Researcher: What surface does this antibody Fv cover on its target, the putative Se/S carrier protein-like domain-containing protein from Actinomycetota?

Modeller: It covers a hydrophobic patch of strands, an adjoining polar loop and the C-terminal tail. All structures here are computed, and binding changes reflect a model's assessment of each interface rather than measurements.

Researcher: The target sequence is MLGEAGGPTLGVIVFHTTSAAIKADKVLRQTSFATKLVPTPRHLSSDCGLAIRFNWIDKDGVAATLAAQSVEISAIHPLAPKR

The starting binder is VH: QVQLQESGPGLVKPSETLSLTCTVSGGSISDDGYEWGWIRQPPGKGLEWIGSIDAFEFTFYNPSLKSRVTISVDTSKNQFSLKMNSMTAADTAVYYCARLSMRISSSSSSSAIYYFDYWGQGTLVTVSS VL: QSALTQPPSVSGAPGQRVAISCTGSSANGILGFSVHWYQQLPRTAPKLLIYGGSKRPSGVPDRFSGSQSGTSASLVITGLQPEDEADYFCQSYDSSSREDVFGTGTKVTVL

A model of the two together, with the target as the first chain:
Amino acid sequence: MLGEAGGPTLGVIVFHTTSAAIKADKVLRQTSFATKLVPTPRHLSSDCGLAIRFNWIDKDGVAATLAAQSVEISAIHPLAPKR
Amino acid sequence: QVQLQESGPGLVKPSETLSLTCTVSGGSISDDGYEWGWIRQPPGKGLEWIGSIDAFEFTFYNPSLKSRVTISVDTSKNQFSLKMNSMTAADTAVYYCARLSMRISSSSSSSAIYYFDYWGQGTLVTVSS
Amino acid sequence: QSALTQPPSVSGAPGQRVAISCTGSSANGILGFSVHWYQQLPRTAPKLLIYGGSKRPSGVPDRFSGSQSGTSASLVITGLQPEDEADYFCQSYDSSSREDVFGTGTKVTVL
């Protein structure tokens, strides 16, 4: 990981709907990526209370997997200390 | 087992700043599955949430108090703190720190839930001239 | 402003059933989220009693049960015991204001 004093090691994917988040979880469980369905961090704006937490190094692979399965996402955020 | 303990002065003069610290043991304040909150209770009255801080140092405040409140974390000491400016007699209360757990409900429409699973013993703060 | 209203007091004899209501004042029912319950024994900190509407943490007897529907939630104590005499608070999350909201509190008296 890169960045001053260490960059983010985790990320979160937020969704427009609960059903999208659940579909994403199901799709990603079939991969070797370490991912987890979690409550959306409360500092992030989202009407959907569920999100996917993942290792930041896997960002591109996770995003590509969801795109290949036509899972719509709202955004991908790094989880890092507020600066 | 996680334990929380409040520390700070029990007496504050009107218009001064309250400063309290909560020390966390048996767990890490940096665990991103939790937030850390302050709740107060005036004598003989109910519970009022003051605010919370998450593992990424984002803060959430009760709107009625937000102009006077700052919550912060010191990860090297495994502590989080409350500062409350411009104290008045109405601020006399027992102040609790507590851990907020964030989990997914197993209901038919999975949803996030937020509840306080561990509490400190509380510290009485009296505002008196 | 959104609030969670509870009766100020309820009472029952040992062995009886008491119920405590928690009613949301917002148009979104119980603030849109699950209700949690806390027991506060005299001069002690609150303790988690029920979470997620109906789940009991380890160590809480099954005579405590919770339910939630629409704009209200309920805590039921069956087989009331003298040690159940305490204050009980409900709590929920209001996502529109990003506030954790506690109920007004109910004193349970064992006769």

Numbering is sequential along each chain. HC and LC mark the binder's heavy and light chains; residues without a chain label are the target's.

Round one is LC p.Arg98Tyr. Beneficial, detrimental or neutral?

Modeller: Detrimental, by prediction. LC Arg98 in CDR-L3 hydrogen-bonds to Ser45, whereas tyrosine leaves the model unsure of the pose. A flexible hydrogen-bond donor may suit this loop better than a rigid ring.

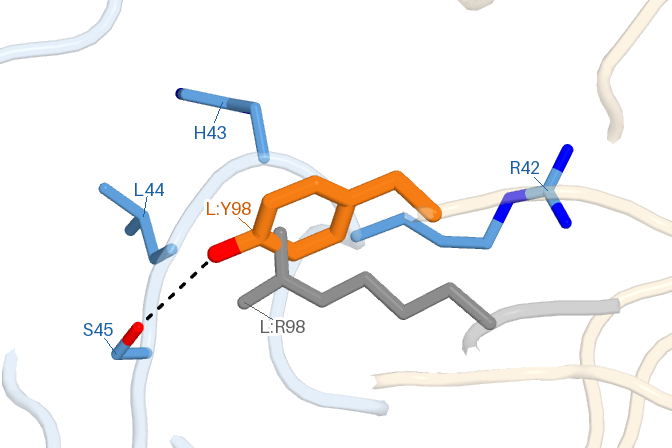
LC p.Arg98Tyr beside Arg42, His43, Leu44 and Ser45, with the old side chain gray, the new one orange and target residues blue. Each close-up shows one of several predicted models, with close polar atoms joined by dashes; only those that persist from model to model count as bonds in the text.

Researcher: HC p.Phe58Tyr with HC p.Ser110Arg: keep or toss?

Modeller: Keep both; predicted binding improves. In CDR-H2, HC Tyr58 rests against His43 and Lys82, as phenylalanine does. In CDR-H3, HC position 110 goes from grazing Thr18 and Leu50 to grazing Leu37 and Leu50. These contacts don't explain the gain, and neither substitution can take sole credit.

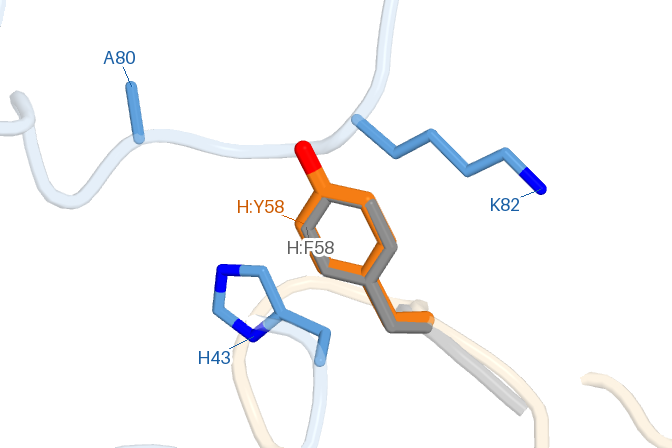
HC p.Phe58Tyr near His43, Ala80 and Lys82.

Researcher: Is the interaction likely to be reinforced by HC p.Asp54Ile?

Modeller: No, it is predicted to be badly undermined. HC Asp54 in CDR-H2 hydrogen-bonds to His43; isoleucine cannot, and leans on Arg42. Despite new contacts elsewhere, HC Phe56 loses Leu79 and its backbone bond to Lys82, and HC Tyr58 loses Lys82. Replacing a small polar group with a branched hydrocarbon seems to unsettle the loop.

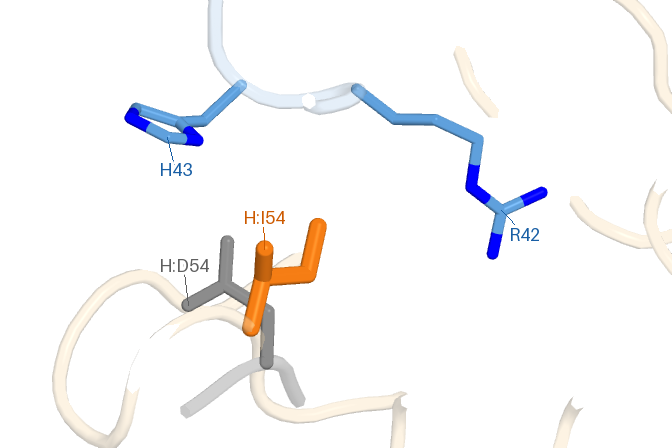
HC p.Asp54Ile near Arg42 and His43.

Researcher: How do HC p.Ile104Gln and LC p.Arg98Val together alter recognition?

Modeller: Predicted recognition worsens sharply. HC Ile104 in CDR-H3 nestles against Leu37, Val38, Pro39 and Leu50, a hydrophobic patch presumably ill suited to glutamine's amide. Valine also cannot make LC Arg98's bond to Ser45. No reliable pose emerges, and either substitution could be responsible.

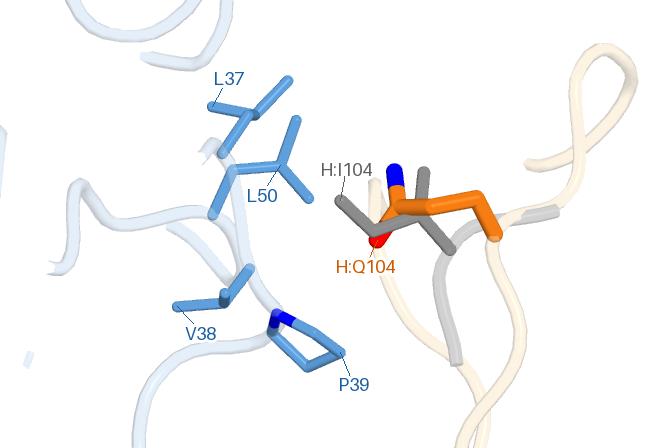
HC p.Ile104Gln, laid onto the earlier pose, with Leu37, Val38, Pro39 and Leu50.

Researcher: Is HC p.Tyr58Trp with HC p.Met102Gly an improvement over the best design so far?

Modeller: No, it's a large predicted step backward. HC Tyr58 lies against His43 and Lys82, and HC Met102 brushes Pro39; the variant has no dependable placement. Tryptophan might crowd its site, or glycine might loosen CDR-H3.

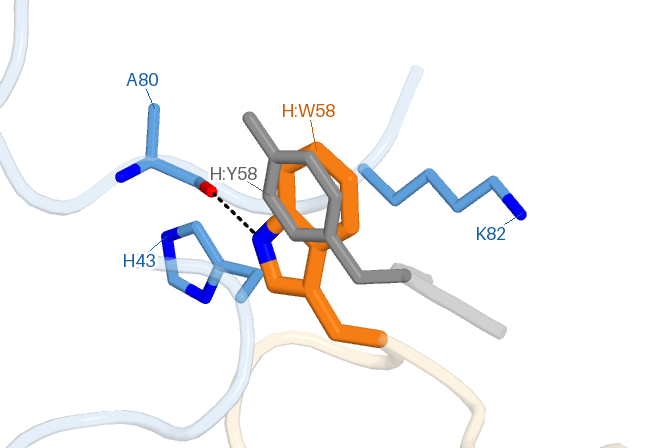
HC p.Tyr58Trp near His43, Ala80 and Lys82.

Researcher: Which label fits HC p.Ile104Ser with HC p.Tyr114Phe?

Modeller: Strongly detrimental, the model predicts, and the pose becomes uncertain. Serine offers the hydrophobic patch little surface, while HC Tyr114, which lies against Arg42 from CDR-H3, loses its hydroxyl. This round cannot separate the two.

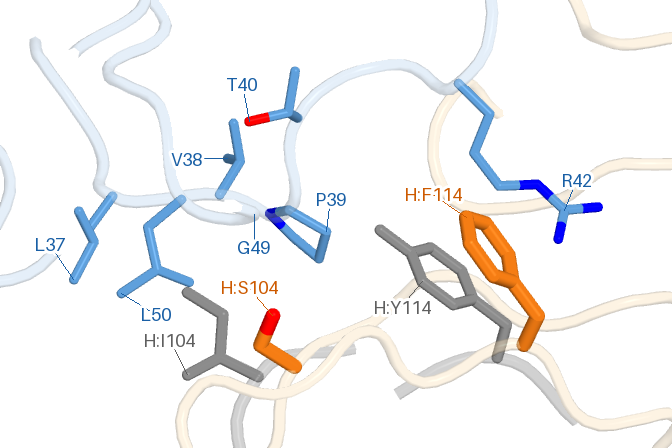
HC p.Ile104Ser and HC p.Tyr114Phe, laid onto the earlier pose, around Leu37, Pro39, Arg42 and Leu50.

Researcher: Keep or toss LC p.Tyr93Thr?

Modeller: Either; predicted binding is about the same, so tyrosine stays. Its ring in CDR-L3 presses against Arg42, which threonine only skims. That contact appears dispensable, perhaps because HC Glu35 and LC Asp100 supply salt bridges to Arg42.

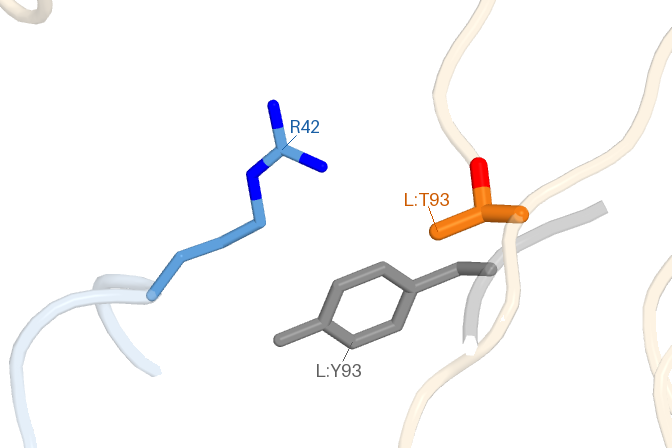
LC p.Tyr93Thr beside Arg42.

Researcher: Would HC p.Ile104Asp with HC p.Tyr114Phe reinforce the interaction?

Modeller: No, they are expected to undermine it severely. The model cannot settle on a pose to replace the old contacts with the patch and Arg42. Burying a charge among hydrophobic residues is usually costly, but again two things change at once.

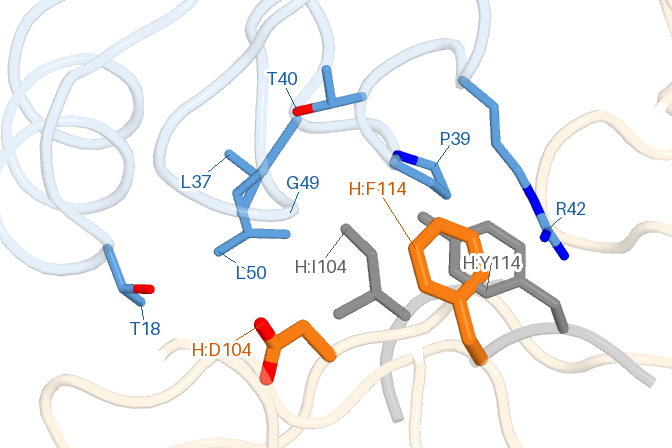
HC p.Ile104Asp and HC p.Tyr114Phe around Leu37, Pro39, Arg42 and Leu50.

Researcher: What does HC p.Phe56Asp do to recognition?

Modeller: Predicted recognition worsens. HC Phe56 in CDR-H2 covers Leu79 and Ala80 and makes a backbone hydrogen bond with Lys82. Aspartate retains only Ala80. The ring's nonpolar surface probably helps hold the tail where the backbones can pair.

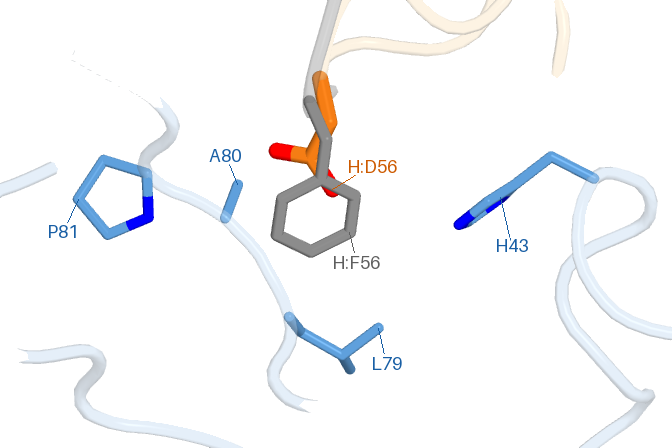
HC p.Phe56Asp near His43, Leu79, Ala80 and Pro81.

Researcher: Does HC p.Ile104Asp alone improve on the best design so far?

Modeller: No, predicted binding falls a long way. Isoleucine's fit against Leu37, Val38, Pro39 and Leu50 gives way to an unreliable pose. This substitution is enough by itself, plausibly because the carboxylate would shed water without finding a compensating partner.

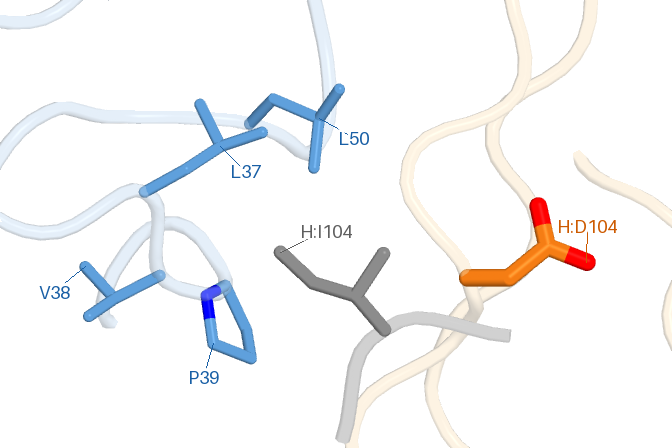
HC p.Ile104Asp with Leu37, Val38, Pro39 and Leu50.

Researcher: How would you label HC p.Tyr114Asn?

Modeller: Highly detrimental, by prediction. Tyrosine offers Arg42 a broad aromatic face; with the short, polar asparagine, no convincing complex forms in the model. The ring's bulk or its attraction to the positive charge may matter.

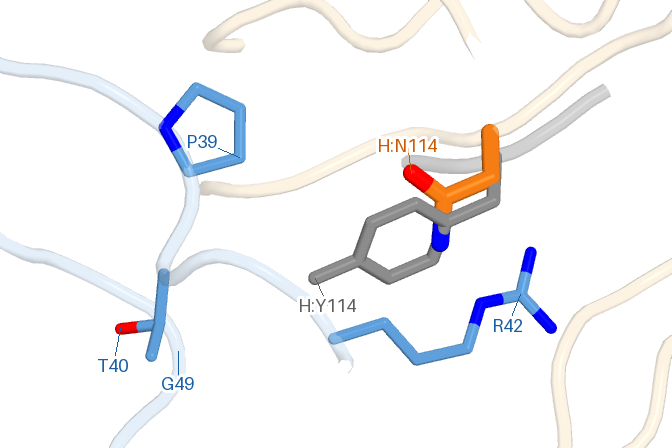
HC p.Tyr114Asn near Pro39, Thr40, Arg42 and Gly49.

Researcher: And HC p.Tyr114Phe alone, keep or toss?

Modeller: Keep; modelled binding improves. Phenylalanine preserves the Arg42 contact and adds Pro39, so the site apparently wants the ring without needing the hydroxyl. This also points to HC position 104 as the likely trouble in both earlier pairings.

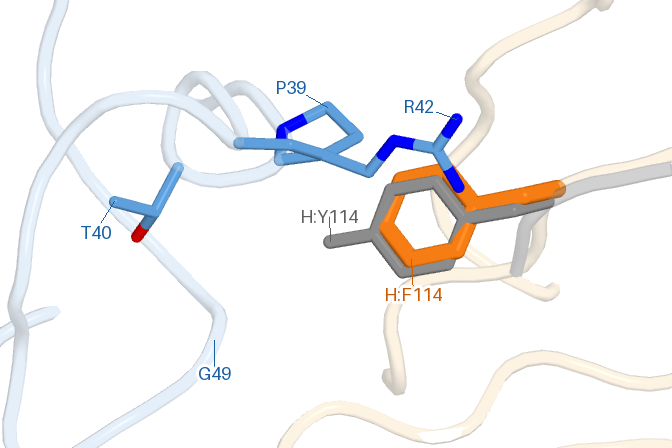
HC p.Tyr114Phe near Pro39, Thr40, Arg42 and Gly49.

Researcher: Are HC p.Arg103Leu and HC p.Ile104Ser likely to strengthen the interaction?

Modeller: No, they are predicted to weaken it greatly, leaving the pose in doubt. HC Arg103 only grazes Pro39, while HC Ile104 fills the patch. Serine is the natural suspect, though leucine's effect isn't isolated.

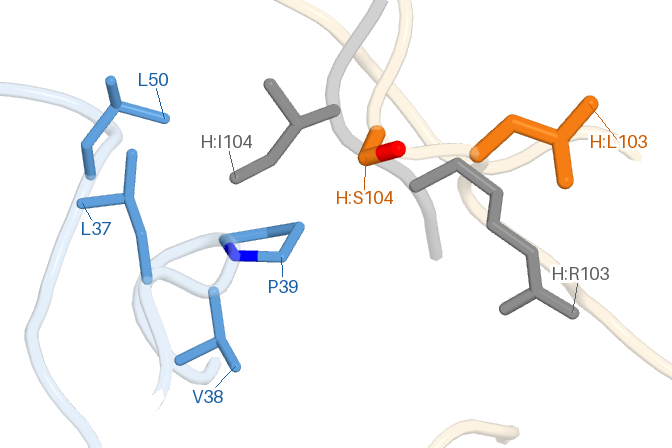
HC p.Arg103Leu and HC p.Ile104Ser, laid onto the earlier pose, with Leu37, Val38, Pro39 and Leu50.

Researcher: How does HC p.Phe60Leu alter recognition?

Modeller: Predicted recognition improves, so leucine is carried forward. In CDR-H2, phenylalanine touches Arg42 and His43, leucine just Arg42. HC Phe56 gains Leu10, HC Tyr58 hydrogen-bonds to Ala80's backbone, and LC Arg98 switches its backbone partner from Arg42 to His43. The smaller side chain may let its neighbours settle. HC Asp54's bond to His43 disappears, so that bond itself seems inessential.

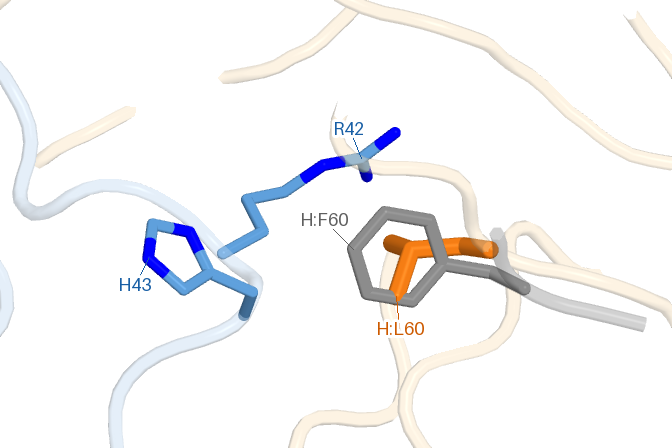
HC p.Phe60Leu near Arg42 and His43.

Researcher: Is HC p.Asp32Val with HC p.Ile104Val an improvement?

Modeller: Yes, a predicted improvement, and both stay. In CDR-H1, HC Val32 gives up aspartate's salt bridges with Arg53 and Lys82 and simply rests against Arg53. HC Val104, still branched and hydrophobic, keeps isoleucine's partners. HC Ser52 gains a hydrogen bond to Arg42, LC Arg98 returns to Arg42's backbone, and the newly gained Leu10 and Ala80 contacts go. Which substitution helps is unresolved.

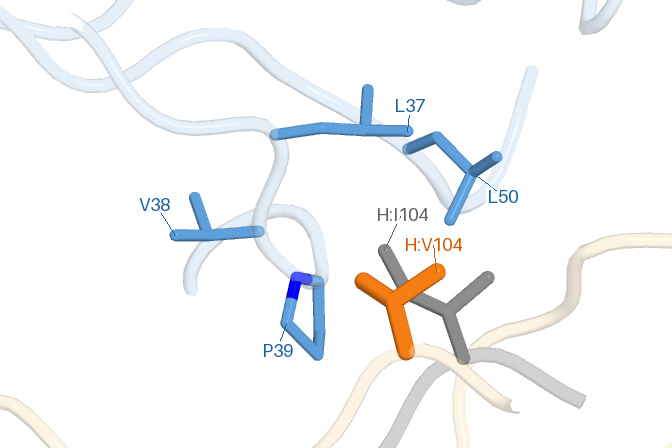
HC p.Ile104Val with Leu37, Val38, Pro39 and Leu50.

Researcher: Is HC p.Ala112Asp beneficial, detrimental or neutral?

Modeller: Very detrimental, as modelled. HC Ala112 in CDR-H3 sits against Pro39, whereas aspartate makes no consistent contact. HC Met102 and HC Ile113 reach Pro39 instead, while HC Arg110 loses a contact it has by now with Ile22, and LC Arg98 loses Arg42's backbone. A charge beside the nonpolar proline may force the loop to rearrange.

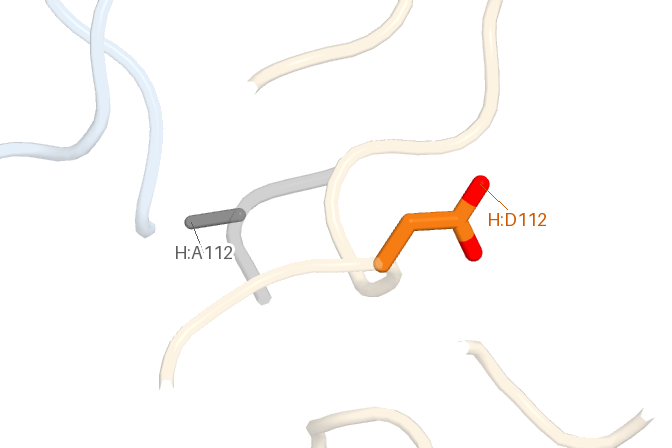
HC p.Ala112Asp, with the old binder laid onto the new pose and no target residue close enough to draw.

Researcher: HC p.Tyr58Asp with HC p.Arg110Lys: keep or toss?

Modeller: Either; predicted binding is about level, so neither is adopted. HC Asp58 hydrogen-bonds to His43 but loses tyrosine's Lys82 contact. HC Lys110 skims Thr18, Ile22, Leu37 and Leu50 in place of arginine's firmer contact with Ile22. HC Met102 gains Arg42 and LC Arg98 shifts to His43's backbone, while the bonds from HC Ser52 to Arg42 and HC Phe56 to Lys82 go. Gains and losses may cancel.

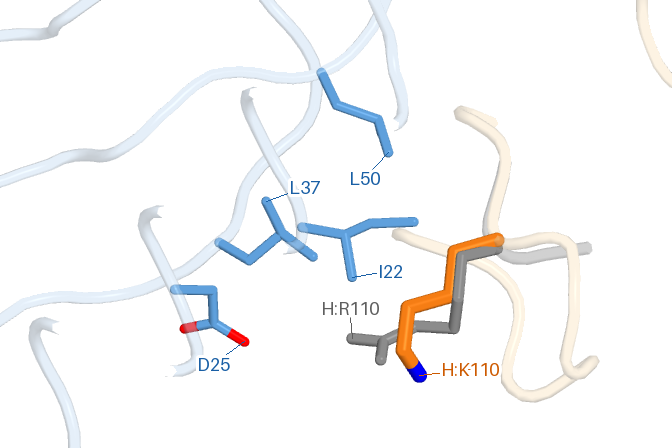
HC p.Arg110Lys near Ile22, Asp25, Leu37 and Leu50.

Researcher: Which design comes out best overall?

Modeller: The one combining HC p.Asp32Val, p.Phe58Tyr, p.Phe60Leu, p.Ile104Val, p.Ser110Arg and p.Tyr114Phe with the original LC. It has a confident modelled interface and far better predicted binding than the start.

Its sequence is VH: QVQLQESGPGLVKPSETLSLTCTVSGGSISDVGYEWGWIRQPPGKGLEWIGSIDAFEYTLYNPSLKSRVTISVDTSKNQFSLKMNSMTAADTAVYYCARLSMRVSSSSSRSAIFYFDYWGQGTLVTVSS VL: QSALTQPPSVSGAPGQRVAISCTGSSANGILGFSVHWYQQLPRTAPKLLIYGGSKRPSGVPDRFSGSQSGTSASLVITGLQPEDEADYFCQSYDSSSREDVFGTGTKVTVL

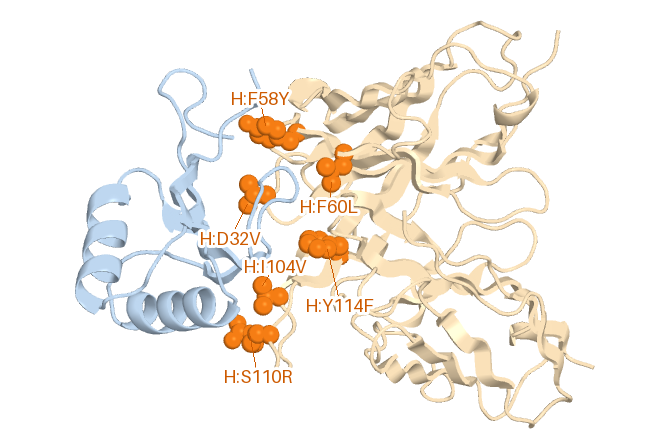
The final complex, with the target pale blue, the binder pale orange and side chains that differ from the start as orange spheres.

Researcher: What does this target want from a binder?

Modeller: The predictions favor a branched hydrophobic residue at HC 104 against Leu37, Val38, Pro39 and Leu50, with a small nonpolar one at HC 112 beside Pro39. Around Arg42 they favor phenylalanine at HC 114 and leucine at HC 60, alongside the salt bridges from HC Glu35 and LC Asp100, which no round varies. They also favor arginine at LC 98 for the polar loop and phenylalanine at HC 56 for the tail. LC 93 looks more forgiving, as do HC 32, 58 and 110, though those three change only in paired substitutions. They disfavor polar side chains at HC 104, aspartate at HC 56 or 112, isoleucine at HC 54 and losing the ring at HC 114.